A tryptophan projecting from a strand was the landmark of this site, which otherwise bristled with arginines and lysines. It belonged to large ribosomal subunit protein uL22 from the PVC group of bacteria, and the binder was a helical miniprotein of 93 residues. Every structure and every change in binding described here was predicted, and none was measured.

Target sequence: MEVIALTRNARMSAAKGRPIARACQGLKAADALKVVEFSPKKAAEIIRKTLLSAIANAKNNNGVADAANLTVKLCVFDESVRMRRYWPTARGSAHPIARRLCHCKIVLTDAKKESK

Starting binder sequence: PSLKDMYEEALRTREILRERLSKFGGKKMLELMIELVNHPDEELEELQEKVARELSKEEQEKFADFIEENWDLLQDADDDGVADEVFDELINQ

The two are predicted to dock like this:
């Protein structure tokens, strides 16, 4: 059984999120929440919101009583489409500005890695 | 990189941004710049009009130059969660 949650178009670079996402992979959902609990970075807040949504989906849609003990199978940031935007200069040219966006995807599973 | 390394990098970004913004301009310039950093893409034209209306031509040129030189830094600081605090500090000093 797998449960998926997705946060789309978060206003953050995917690259900035990847180290925290890697720290959450393979942990129990409850333990992953602790990893992100006190971090001020945007990525931690995005992971926290997405993870809580996945836990709620497991409880509400799949009848999982102890969703916090599910394992984080996947926690990733992917780049979203970057909108091209420009800021005009006083001399008639334009400077590119682009807002970096990402998607955060979390997959929870009841499948356990077997011990050796 | 470790989570400690990421936190230390965010603090360095904060200090670099503070230094560059301290030389950028006064309260109105700073308020418009943080509005741009936080601005939804669909409202960009309204902000451009506000800048054109509220800033002198010299200020508009400095505003555009700061964007060209520092857009990546502004995005990094926003990603790291440190941009708003630096702007608030400088606006309210």
């Amino acid at each position: 059984m797998e449960v998926i949650a997705l946060t789309r178009n978060a206003r953050m670079s995917a690259a900035k999120g990847r180290p925290i996402a890697r720290a959450c992979q393979g942990l129990k959902a409850a333990d992953a929440l602790k990893v992100v609990e006190f971090s001020p970075k945007k990525a931690a807040e995005i992971i926290r919101k997405t993870l809580l949504s996945a836990i709620a989906n497991a409880k509400n849609n799949n009848g999982v009583a102890d969703a916090a003990n599910l394992t984080v199978k996947l926690c990733v940031f992917d780049e979203s489409v970057r909108m091209r935007r420009y800021w005009p200069t006083a001399r008639g040219s334009a400077h590119p500005i682009a807002r970096r966006l990402c998607h955060c995807k979390i997959v929870l599973t009841d499948a356990k890695k077997e011990s050796k | 990189p470790s989570l400690k390394d990421m936190y230390e990098e965010a603090l360095r970004t904060r200090e670099i941004l503070r230094e560059r913004l301290s030389k950028f301009g006064g309260k109105k310039m700073l308020e418009l710049m943080i509005e741009l950093v936080n601005h939804p893409d669909e409202e960009l034209e309204e902000l451009q009009e506000k800048v054109a209306r509220e800033l002198s031509k010299e200020e508009q040129e400095k505003f555009a130059d700061f964007i060209e030189e520092n857009w990546d830094l502004l995005q990094d600081a926003d990603d790291d969660g440190v941009a708003d605090e630096v702007f608030d500090e400088l606006i309210n000093q």

In the starting model, binder residues L36, L44, L47, Q48, V51, F63 and I67 surrounded that tryptophan, target W87. The binder's first helix lay against target P19 and I20, while D78, D79 and D80 on its fourth helix faced target K16, K41 and K42. Substitutions below are always in the binder.

The first design, D78->Y, gave a large gain in predicted affinity and became the current lead. The aspartate had formed a salt bridge with target K42, whereas the tyrosine packed against both K42 and R11. Binder Y7 also picked up contacts with target S39 and K41. Arginine and lysine have long hydrocarbon stems, and covering these with a ring was probably worth more than an exposed ion pair.

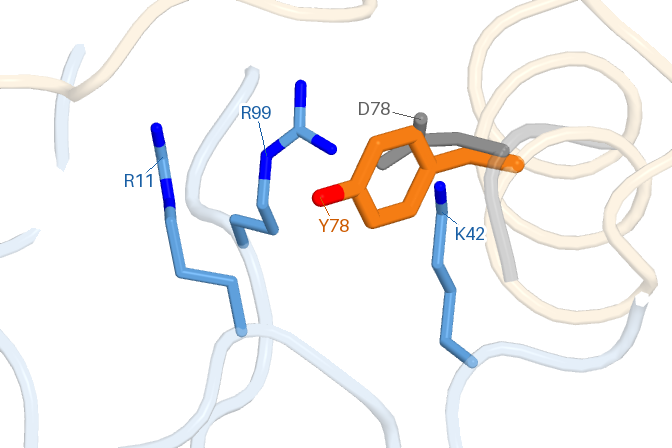
D78->Y with target R11, K42 and R99, showing the old side chain in gray, the new one in orange and target residues in blue. Here and below, any dashes link polar atoms that lie close in one sampled model; the text counts only contacts that most of the models share.

P40->A with D41->S had essentially no expected effect on affinity, and the lead stood. Alanine, like proline, only grazed target R11. Serine kept the aspartate's packing against target R85 and added a hydrogen bond to it, without evident benefit.

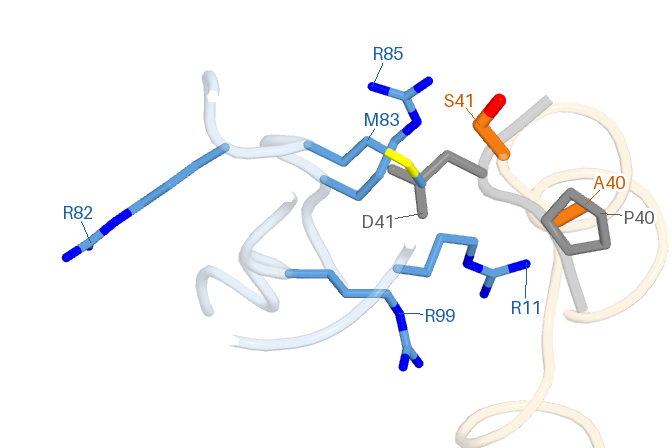
P40->A and D41->S with target R11, R85 and R99.

Swapped into the current lead, V37->L and E61->S left modelled binding about the same and were not kept. The backbone hydrogen bond at position 37 moved from target R99 to R11, and serine largely lost the glutamate's contact with target A90. Neither original side chain seemed essential.

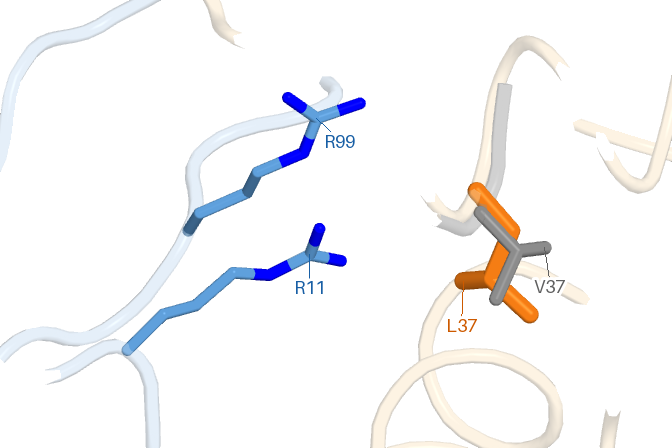
V37->L with target R11 and R99.

The design carrying P40->E and Q75->S underperformed the current lead in the predictions. Glutamate made a salt bridge with target R11, which proline had scarcely reached. Glutamine had brushed target A98, R99 and R100, and serine brushed only A98. These contacts did not explain the loss, but a new ion pair was clearly no guarantee of improvement.

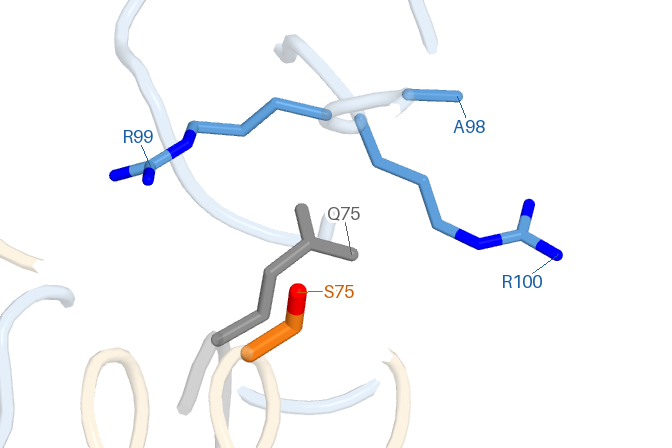
Q75->S with target A98, R99 and R100.

In silico, M29->Q with Y78->E lowered affinity. Position 29 made no lasting contact with the target in either form. Glutamate at 78 paired with target K42 and R99 but gave up the ring's packing against R11 and K42, which was the likelier cause.

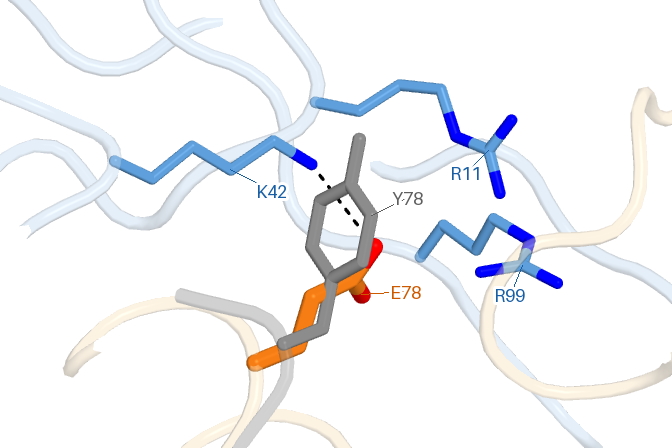
Y78->E with target R11, K42 and R99.

D65->S with Y78->R brought no real change in predicted affinity, so the tyrosine stayed. Serine lost a salt bridge to target R91. Arginine at 78, despite the like charge, packed against target R11 and hydrogen-bonded to its backbone. This suggested that lying along R11 mattered more here than complementing the target's charge.

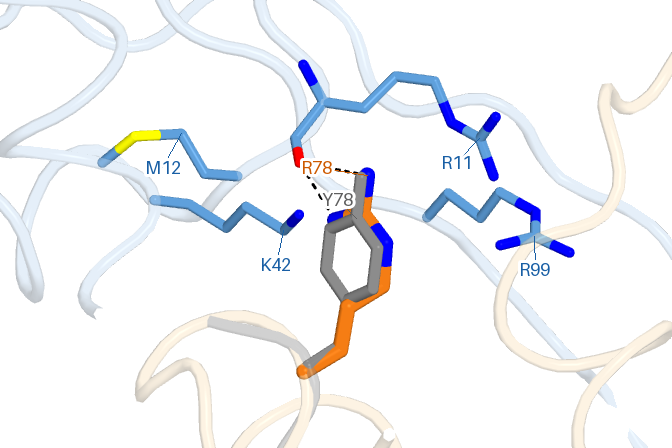
Y78->R with target R11, M12, K42 and R99.

The expected effect of P40->E with Y78->E was strongly detrimental. The glutamates formed salt bridges with target R11 and K42, respectively, but the tyrosine's packing disappeared, as did the contacts of binder Y7 with target S39 and K41. Each substitution had already appeared in a losing design, and the blame could not be divided.

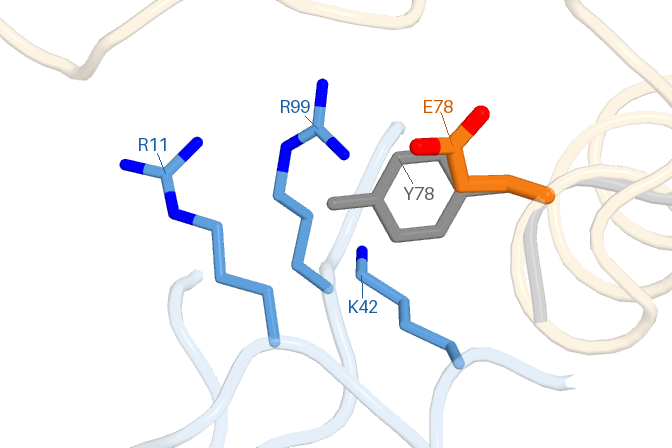
Y78->E with target R11, K42 and R99.

Introducing D76->K and G81->E severely impaired modelled binding. D76 had packed and ion-paired with target K16, whereas lysine found no stable partner, plausibly because it was repelled. Glutamate at 81 reached target K41 and the backbone of K42, which glycine had not engaged firmly, but binder L3 and M6 lost their hold on target I20.

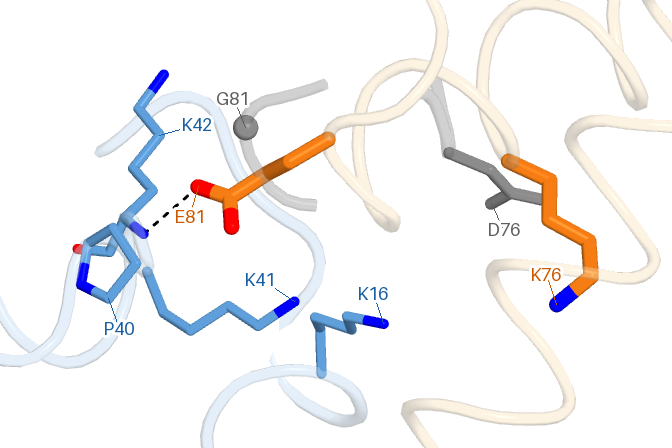
D76->K and G81->E with target K16, P40, K41 and K42.

L44->F with Y78->D fell far short of the current lead in the predictions. Phenylalanine touched the same target residues as leucine, R85, W87 and I97. Aspartate at 78 returned to its salt bridge with target K42 and left R11. Since this reversed the earlier gain, it could have accounted for the loss without any harm from the phenylalanine.

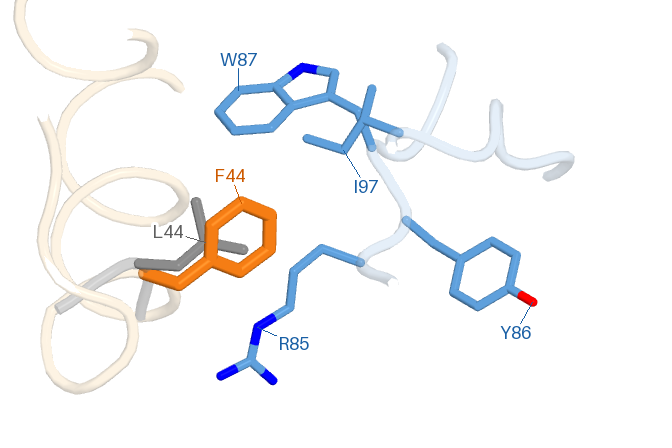
L44->F with target R85, Y86, W87 and I97.

By calculation, L44->G with D80->Q lowered affinity sharply. Glycine surrendered nearly all of the leucine's packing on target R85, W87 and I97. Glutamine replaced salt bridges to target K16 and K41 with a backbone hydrogen bond to K41. Both main contact patches were thinned at once, and either could have been responsible.

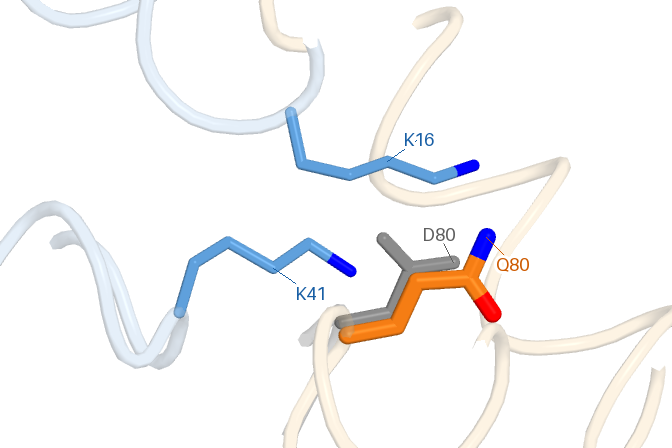
D80->Q with target K16 and K41.

H39->V with L44->Q gave a gain in predicted affinity, and this design became the current lead. Histidine had only skimmed target R11 and R99, whereas the valine's backbone hydrogen-bonded to R99. Glutamine kept the leucine's packing and added hydrogen bonds to target R99 and the backbone of Y86, the latter previously made by binder Q48. An amide suits a strand edge, where backbone groups need partners, although the two substitutions shared the credit.

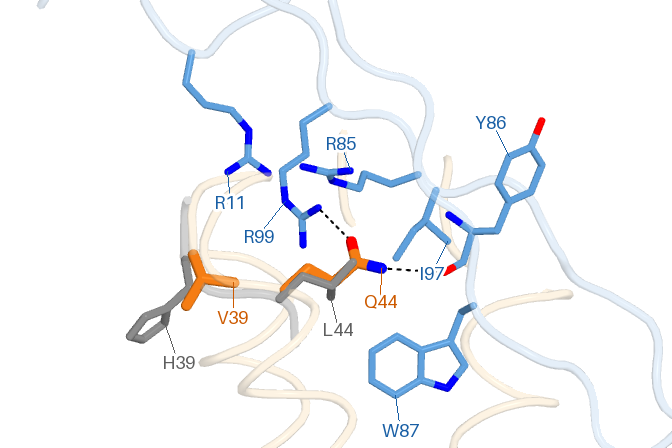
H39->V and L44->Q with target R11, R85, Y86, W87, I97 and R99.

The computed effect of M6->E with Q44->L was detrimental. Glutamate exchanged the methionine's packing on target I20 and K41 for contact with P19. Leucine still lay against target R85 and W87 but could not make the glutamine's hydrogen bonds. This supported a role for Q44, though the change at position 6 prevented a clean test.

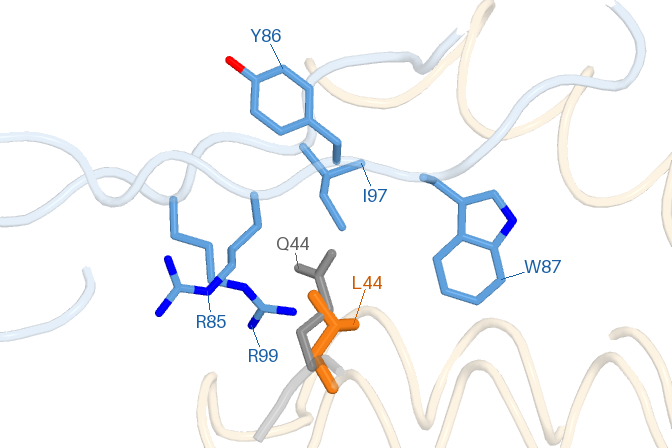
Q44->L with target R85, Y86, W87, I97 and R99.

On its own, Q75->E did not appreciably alter modelled binding and was not adopted. A hydrogen bond to target R11 became a salt bridge. The stronger attraction may have been offset by the cost of stripping water from a charged group.

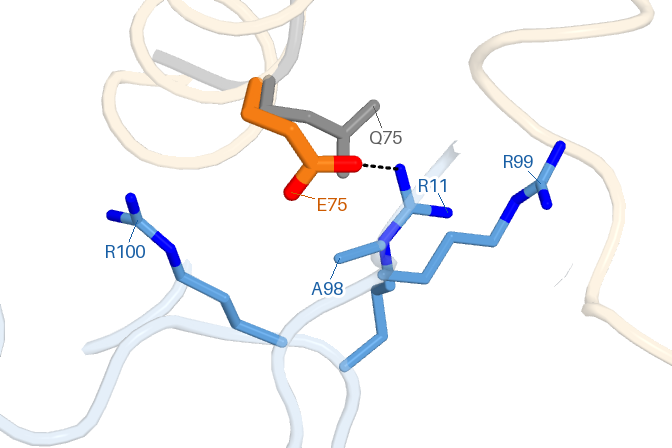
Q75->E with target R11, A98, R99 and R100.

F63->Y roughly matched the current lead in the predictions, and phenylalanine was retained. Both rings packed against target W87, and the added hydroxyl found no partner on the target.

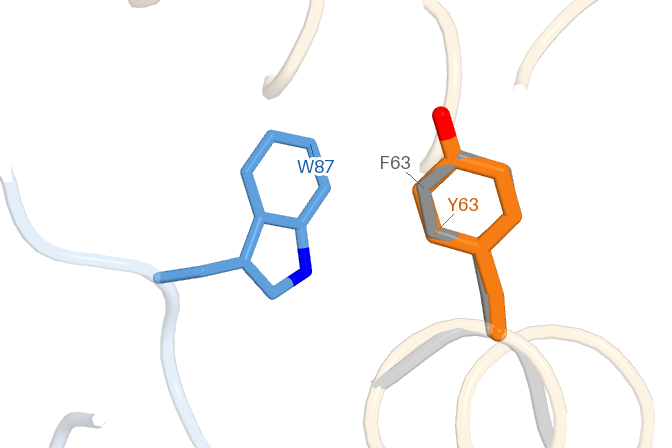
F63->Y with target W87.

In silico, K50->E with Y78->D lowered affinity greatly. Neither residue at position 50 engaged the target consistently. Aspartate at 78 again traded packing on target R11 and K42 for a salt bridge with K42, and binder Y7 lost contacts with target S39 and K41. Removal of the ring was the probable cause.

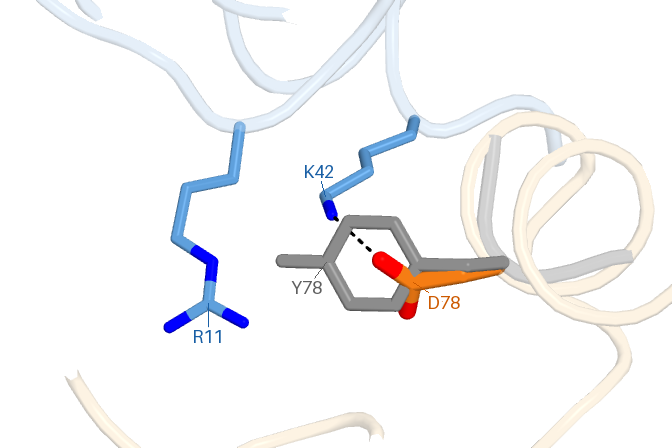
Y78->D with target R11 and K42.

Y78->E with D80->R produced a large loss in predicted affinity. The complex could not be modelled reliably, so the new contacts were unknown. The design had removed the tyrosine and put a positive charge where D80 had paired with target K16 and K41, making repulsion a reasonable suspicion.

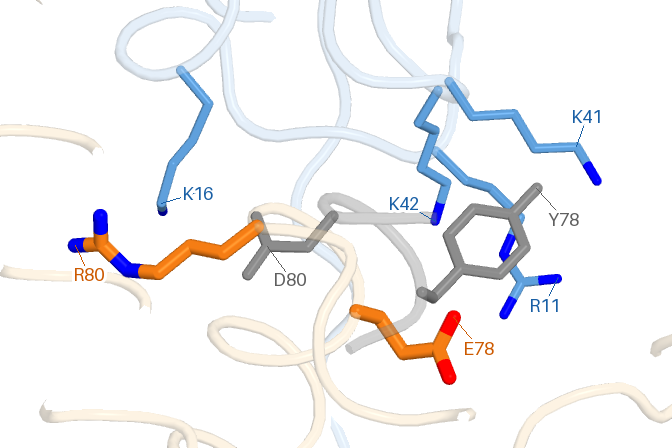
Y78->E and D80->R with target R11, K16, K41 and K42.

P1->K had next to no expected effect, and the lead was unchanged. Proline had rested on target P19, while lysine only brushed P19 and R22. The binder's terminus apparently contributed little.

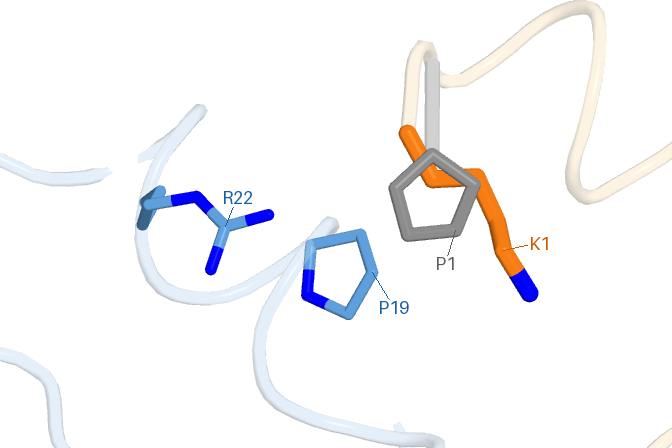
P1->K with target P19 and R22.

Swapped into the current lead, M6->D and E68->K boosted modelled binding, and both were kept. Aspartate gave up the methionine's packing on target I20 and K41, but lay against P19 and formed a salt bridge with K41. Glutamate at this position had shown no such bridge, so the shorter side chain may have placed its charge better. Lysine at 68 packed against target H95 just as glutamate had, and its share of the gain remained unknown.

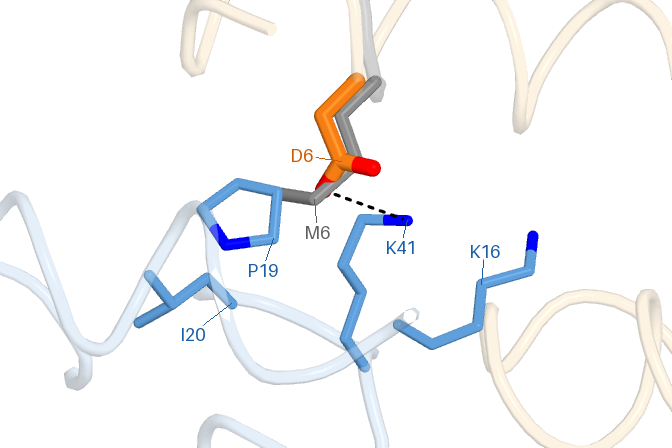
M6->D with target K16, P19, I20 and K41.

That design was the best of the run. It carried M6->D, H39->V, L44->Q, E68->K and D78->Y, had a confidently modelled interface, and was predicted to bind far better than the starting binder.

Final binder sequence: PSLKDDYEEALRTREILRERLSKFGGKKMLELMIELVNVPDEEQEELQEKVARELSKEEQEKFADFIKENWDLLQDAYDDGVADEVFDELINQ

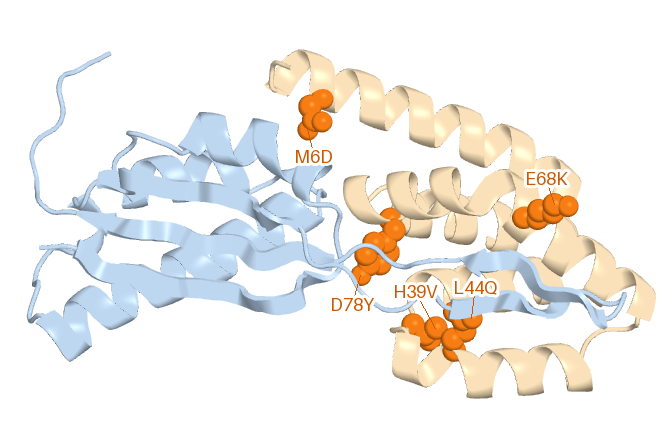
The whole final complex, with the target in pale blue, the binder in pale orange and side chains that differ from the start as orange spheres.

Taken together, the predictions favored a binder that enclosed target W87 and covered the stems of the basic residues. The clearest preference was at binder position 78, for a large side chain lying against target R11: tyrosine gave the only gain traced to a single substitution, and arginine appeared tolerated. Around W87, the best model used L36, V51, I67 and an aromatic ring at 63, with W71 on neighboring target I97 and R99. Of these, only position 63 was varied. At 44 the predictions leaned toward glutamine, which could both pack and hydrogen-bond, accompanied by valine at 39.

Acidic residues were favored at particular places, with D76 and D80 facing target K16, and D80 and D6 facing target K41, although none was tested alone. The things to avoid were an acid at 78 and, less certainly because they came with other substitutions, a positive charge at 76 or 80, glycine at 44 and glutamate at 40. Positive as this target was, extra salt bridges did not reliably improve predicted binding, and they made a poor exchange for packing against R11.